# An antibody Fv against the PhiH1 repressor, swap by swap

The starting design is an antibody Fv that rests both of its chains on the PhiH1 repressor from Haloarculaceae. Every verdict on binding here comes from a predicted score for the interface, and the structures are likewise computed, not measured.

Target sequence: MTIRKTARWQRSIDDRILEHLRDDSVSTAKQMAIRDNIHATEAQVQDRCRVLADADLVAFLTEDQDFVELTTEGEQYLDGEIDVELYPYPRHPKAME

Starting design: VH: QVQLQESGPGLVKPSETLSLTCTVSGFSISNFLWHWVRQAPGKGLEWLGVIFLPIFIEYNTPFTSRLTISVDTSKNQFSLKLSSVTAADTAVYYCARNKNRALDHWGQGTLVTVSS VL: EIVLTQSPDFQSVTPKEKVTITCRASQSVEEDLHWYQQKPDQSPKLLIKHAFTLVSGIPSRFSGSGSGTDFTLTINSLEAEDAATYYCQQGYSSKSTFGQGTKLEIK

Structure prediction before any mutation:
Amino acid sequence: MTIRKTARWQRSIDDRILEHLRDDSVSTAKQMAIRDNIHATEAQVQDRCRVLADADLVAFLTEDQDFVELTTEGEQYLDGEIDVELYPYPRHPKAME
Amino acid sequence: QVQLQESGPGLVKPSETLSLTCTVSGFSISNFLWHWVRQAPGKGLEWLGVIFLPIFIEYNTPFTSRLTISVDTSKNQFSLKLSSVTAADTAVYYCARNKNRALDHWGQGTLVTVSS
Amino acid sequence: EIVLTQSPDFQSVTPKEKVTITCRASQSVEEDLHWYQQKPDQSPKLLIKHAFTLVSGIPSRFSGSGSGTDFTLTINSLEAEDAATYYCQQGYSSKSTFGQGTKLEIK
């Protein structure tokens, strides 16, 4: 069984976002925020999606950053195949809060 | 089980509009991207376009003036219209589901022949 | 447009032998390169996703490798049922493209 290699910049809801996107390929912060296992507001989910995108774990489908999908790296992270502490490292302002 | 099924007329006259529908069962169409791909007899696969909801659509560049892809979420269907067809548009047309950048489910394909 | 060029276009092979098919992208597609098998009169079937990840239910004799621009599909110990046309596809761009195909025949 492969264990995910987590990083200090991550927050607890990040894995819940990535898992949701593995199941429902494309989603929005609004759709994710209403789920039982994601305990965050739409704004908080959106901020984390931007952090995750800066780390190459998700991608925005449109320029308005409304629709989010899982990247190849995001799937590899969930399967324990990459170490997100090493590279890429997010530079979004919210990553360090 | 997941199934995609293409439907529409198998014969279309030149200069008319080719119209196909893909009916999806087993998944909500709203949670994935959906592609159209075609294959002329004896030729390779040619990507036509992708849709996610009515808002996000991309077409293969040569088809941008003739191709329309649309979605009907209430029927769990998405559709293709290709206008001004010629014999070069004779092909098997496939619908496919996009999951995380890969096309993991394909319809059976439907042959559309453009002939007088 | 990202052009995918496969090699060879055609190969006649003996069962039990190792087969290698290459796909080269005109620019980096990272790992968003996927391989499909198409048997005559059938729909394409996804074999390998994201360059090297074997899809559930696909025999382990299939494997993929590569990153960036150069990719390889390998069939270790070819079976008669593997006679088919193989395509690579990139999902990196919002405008996806396919390679021209590689036809394998059993000799």

Binder residues carry a VH or VL label, and numbering runs sequentially along each chain, not by an antibody scheme.

VH N31 and F32 lie along the target's D24–V26 loop. VH L33, F52, I55 and F56 cover a hydrophobic patch made of target V26, L61 and F67, while VH R101 forms a salt bridge with target E69.

VL faces a target helix. VL D32 and H50 meet its T72, VL K49 pairs with its E75, and VL E30 and E31 sit near its similarly charged E73.

## VH CDR-H2 and CDR-H3

Round 1 tries VH L53M, and predicted affinity decreases. The leucine, in CDR-H2, only grazes target F67, yet with methionine the complex cannot be modelled confidently. So light a contact does not explain the loss.

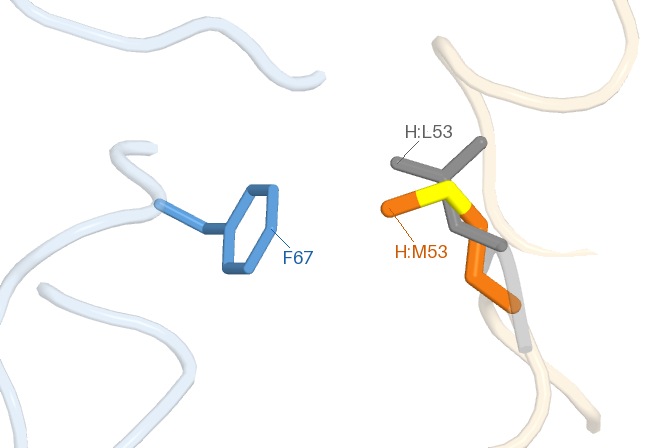
VH L53M beside target F67, with the old side chain gray, the new one orange and the target blue. Throughout, dashed lines are the polar contacts of just the one model drawn; the discussion ignores those that don't recur across predictions.

Round 2 combines VH I55M/K99N/R101N and underperforms badly in silico. Beforehand, VH I55 rests on target F67, VH K99 brushes R22 and S25, and VH R101 pairs with E69. The variant has no reliable placement. Losing the salt bridge is a plausible cause, though the three swaps cannot be separated.

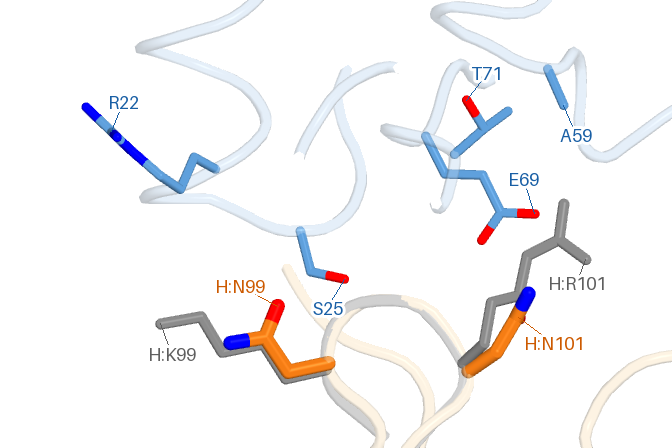
VH R101N and K99N with target R22, S25, A59, E69 and T71.

In round 3, VH K99S leaves predicted affinity about the same. Serine keeps a faint touch on target S25 and gives up the one on R22, suggesting that this CDR-H3 lysine's charge contributes little. Ties are not carried forward, so the start remains the best design so far.

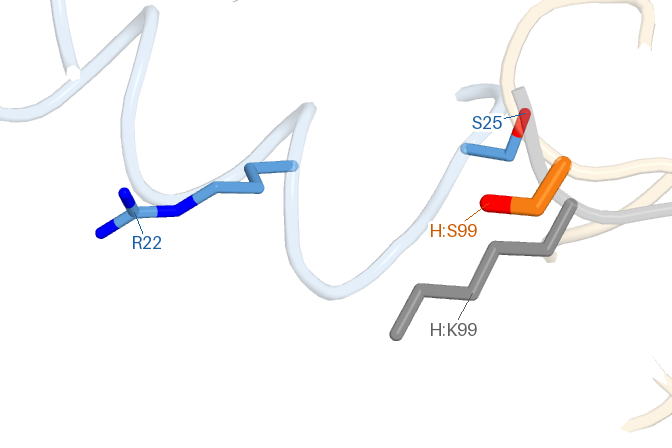
VH K99S near target R22 and S25.

## Around the target helix: VL loops and CDR-H3

Round 4, VL D32S/F52Y, is about level by the score. Serine hydrogen-bonds to target T72 just as aspartate does. In CDR-L2, tyrosine turns glancing contacts into a hydrogen bond with target Q76 and packing against E81. The closer contact brings the pair no net gain.

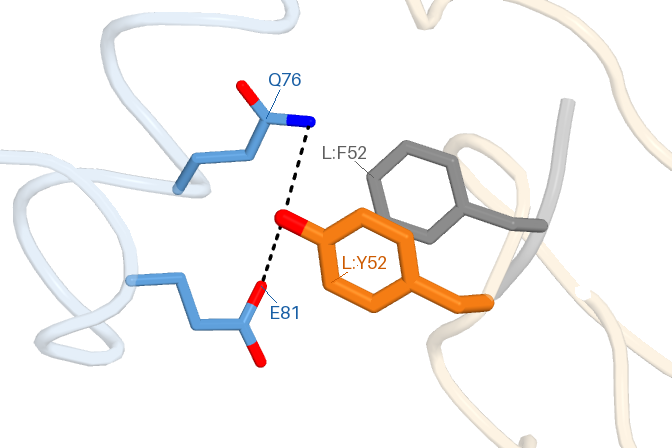
VL F52Y with target Q76 and E81.

With VH N98L, round 5 is expected to be a weaker binder. The asparagine hardly reaches target S25, and the leucine variant's position on the target is uncertain. Asparagine may help shape CDR-H3, but the contacts leave the cause open.

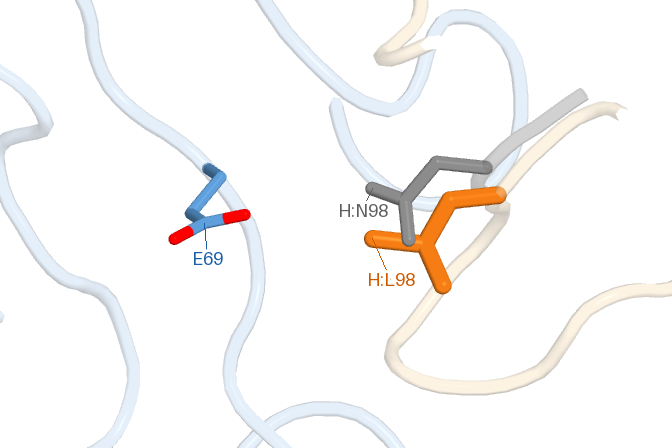
VH N98L with target E69.

Round 6 makes VH N100M, with little change in predicted affinity. Both side chains lean on target L70. Methionine adds packing against target E75, but the backbone hydrogen bond to S25 goes. Elsewhere, VL D32 loses its bond to target T72 and VL E30 is no longer close to E73. Gains and losses may cancel, and asparagine stays.

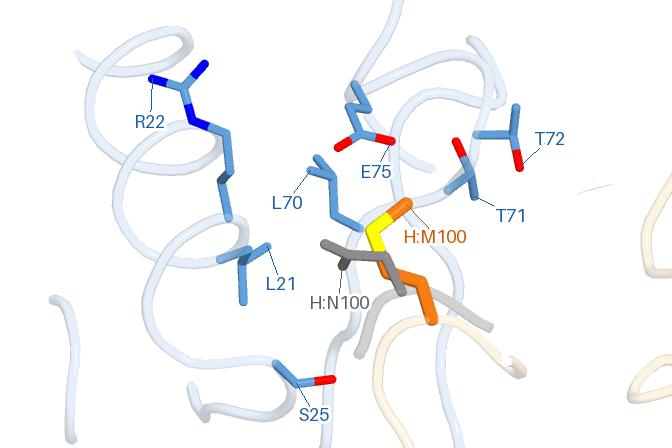
VH N100M among target R22, S25, L70, T72 and E75.

## VL and the acidic surface

Round 7 introduces VL E30R, and predicted affinity increases. The CDR-L1 glutamate holds a negative charge near target E73, whereas arginine forms salt bridges with both E73 and D56. Turning repulsion into attraction is the likely benefit. VL H50 also gains packing against target E75, and VL F52 against E81. The swap is kept.

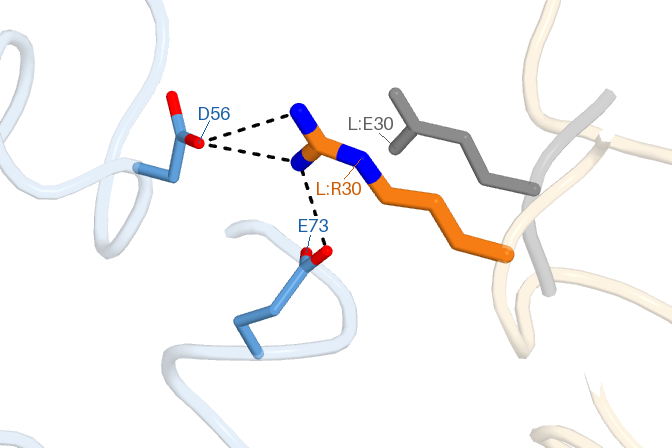
VL E30R with target D56 and E73.

Round 8 adds VL S94R, which outperforms the best design so far in silico. Serine at this CDR-L3 position makes no lasting contact, while arginine reaches a salt bridge with E69 on a target strand. Length and positive charge seem to suit this gap, and the arginine carries forward.

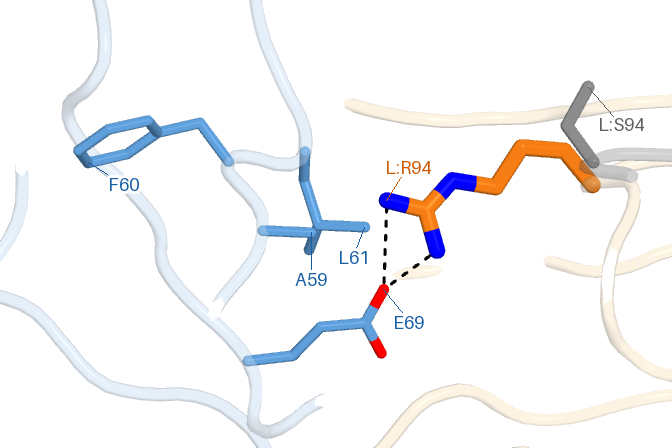
VL S94R with target A59, F60, L61 and E69.

## The D24–V26 loop and the hydrophobic patch

Round 9, VH N31V/I55V, is superior by the score, and both swaps stay. VH V31 keeps the packing on target D24 and the backbone hydrogen bond with V26, and adds another with the backbone of S25. VH V55 still rests against target F67. Valine's preference for an extended backbone might help the loops pair, but neither swap is tested alone.

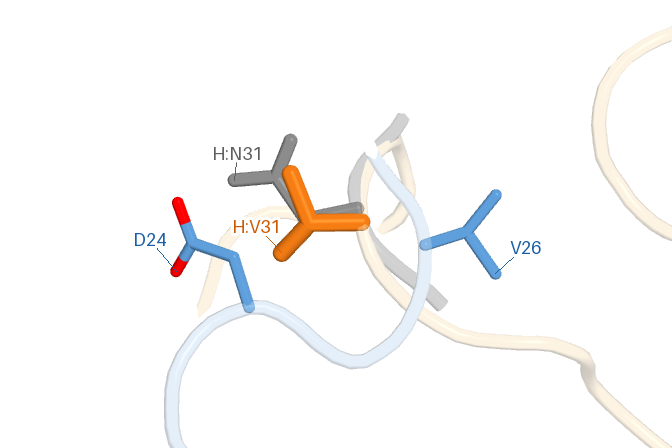
VH N31V beside target D24 and V26.

For round 10's VH F52W, predicted affinity is far lower. Tryptophan touches the same target residues as phenylalanine, V26, L61 and F67, so the contacts alone do not account for the drop. The larger ring may fit the patch poorly.

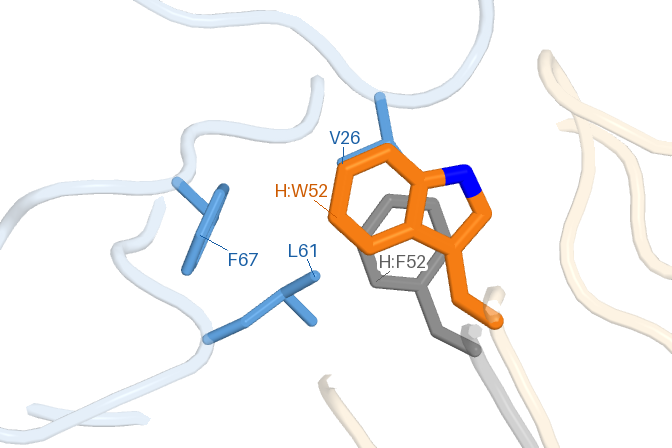
VH F52W against target V26, L61 and F67.

## VL CDR-L1 with VH CDR-H1 and CDR-H2

Round 11 joins VH F56V to VL E31R/D32S, and the result is expected to be a stronger binder. VH V56 only skims target L61 and T62, where phenylalanine packed against L61. VL R31 keeps the glutamate's hydrogen bond to target Q76 and adds packing there, while VL S32 preserves the bond to T72.

Other contacts shift too. VH R101 gains packing on target T71, and VL H50 engages Q76. VH L33 loosens from target V26, and VL R94 loses its salt bridge with E69. Removing two negative charges beside an acidic helix plausibly helps, though no single swap can claim the credit. All three are kept.

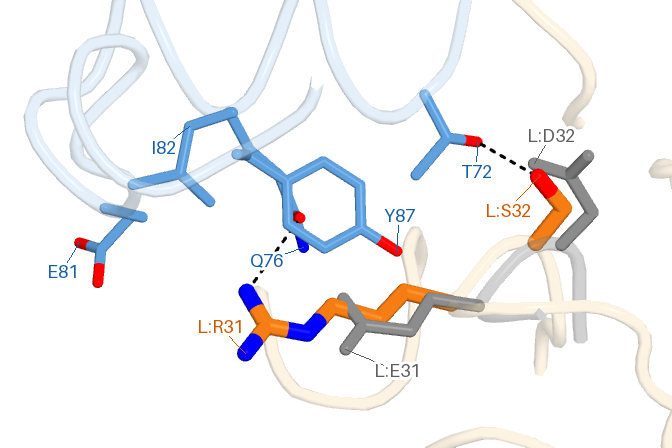
VL E31R and D32S with target T72, Q76, E81, I82 and Y87.

Round 12 pairs VH V31N with VL R31N/S32D and is inferior by the score. All three positions keep their contacts. VL T53 gains a hydrogen bond to target E81, and VH R101 loses its packing on T71. A more negative CDR-L1 may be the cost, but the VH swap could also matter.

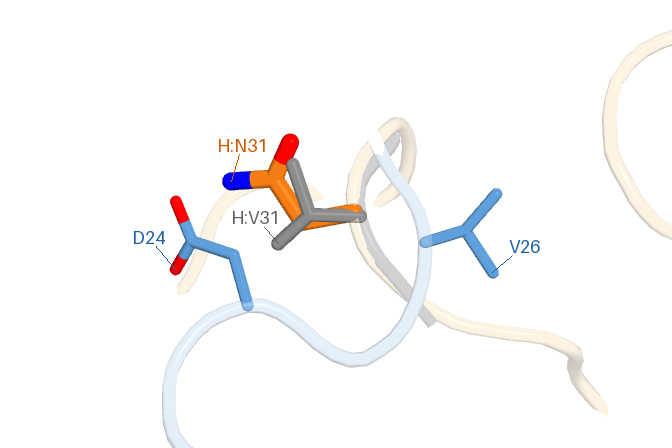
VH V31N beside target D24 and V26.

## Around target L61 and E69

Round 13 tests VH L33G/R101G, and predicted affinity decreases sharply. VH L33 lightly touches target V26, L61 and E69, while VH R101 pairs with E69 and lies against T71. Glycine removes both side chains, and no dependable binding arrangement emerges. As in round 2, a large loss accompanies removal of the arginine, though added loop flexibility or the missing leucine could contribute.

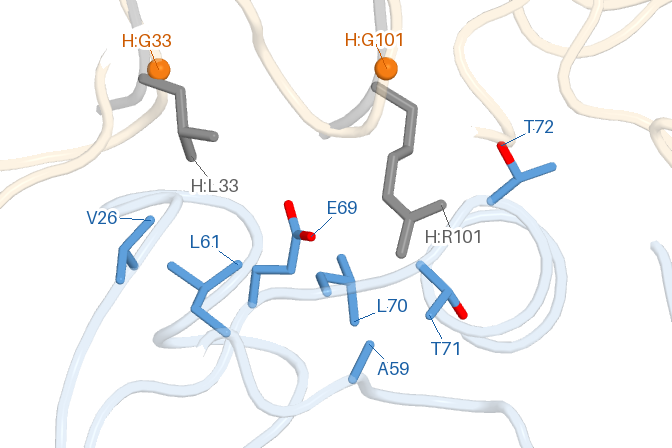
VH R101G and L33G, laid onto the earlier design's pose, with target V26, L61, E69 and T71.

In round 14, VL R94V underperforms in silico. By now the arginine hydrogen-bonds to the backbone of target L61, and valine finds no consistent partner. Like the original serine, it is probably too short to reach.

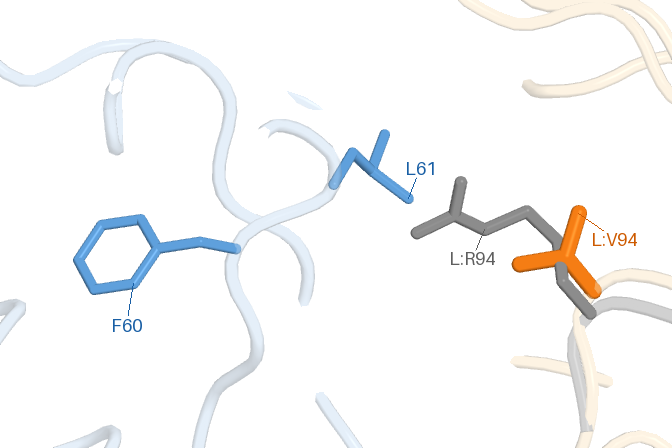
VL R94V near target F60 and L61.

## VL CDR-L2 and VH CDR-H3

Round 15 combines VH K99D with VL H50F/F52E and is expected to be a much weaker binder. Before the swaps, VL H50 packs against and hydrogen-bonds with target T72, E75 and Q76. VL F52 lies on target Q76 and E81, and VH K99 brushes R22, D23 and S25.

The variant cannot be placed with confidence. Phenylalanine cannot make histidine's side-chain hydrogen bonds, and the new acidic residues could repel target D23 and E81. Any of these may be responsible.

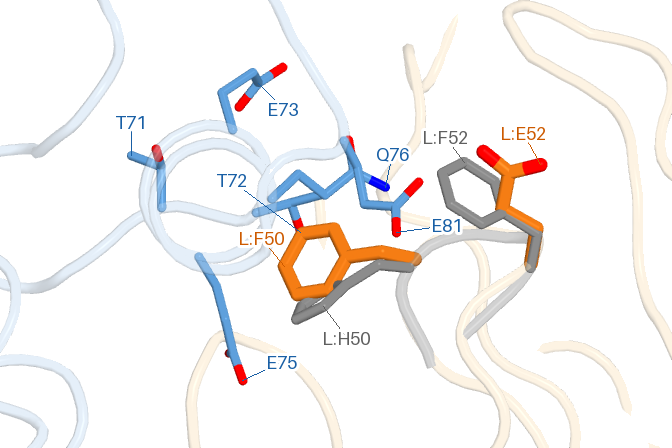
VL H50F and F52E, laid onto the earlier design's pose, with target T72, E75, Q76 and E81.

## The whole interface

The best design overall comes from round 11. It carries VH N31V/I55V/F56V and VL E30R/E31R/D32S/S94R, its interface is confidently modelled, and its predicted affinity is far higher than the start's.

Final design: VH: QVQLQESGPGLVKPSETLSLTCTVSGFSISVFLWHWVRQAPGKGLEWLGVIFLPVVIEYNTPFTSRLTISVDTSKNQFSLKLSSVTAADTAVYYCARNKNRALDHWGQGTLVTVSS VL: EIVLTQSPDFQSVTPKEKVTITCRASQSVRRSLHWYQQKPDQSPKLLIKHAFTLVSGIPSRFSGSGSGTDFTLTINSLEAEDAATYYCQQGYSRKSTFGQGTKLEIK

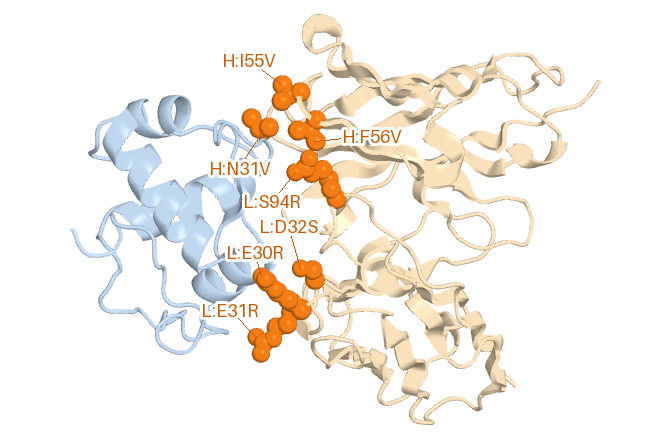
The final complex, with the target pale blue, the binder pale orange and side chains that differ from the start as orange spheres.

The predictions favor long, positive side chains facing this target's acidic surface: VL R30 at D56 and E73, VL K49 at E75 and VH R101 at E69. VL R94 supplies the reach to meet target E69 or the L61 backbone. Along the target helix, the favored design offers hydrogen-bonding partners for T72 and Q76 in VL R31, S32 and H50, with an aromatic ring at VL 52.

On the VH side, the predictions favor backbone pairing between VH V31 and target S25 and V26, and phenylalanine at VH 52 on the hydrophobic patch, with valines sufficient at VH 55 and 56. They argue against tryptophan at VH 52, methionine at VH 53, leucine at VH 98 and short side chains at VL 94. They also disfavor glutamate at VL 30 and, judging from combined swaps, removing VH R101 or VL H50 or adding negative charge near the target helix.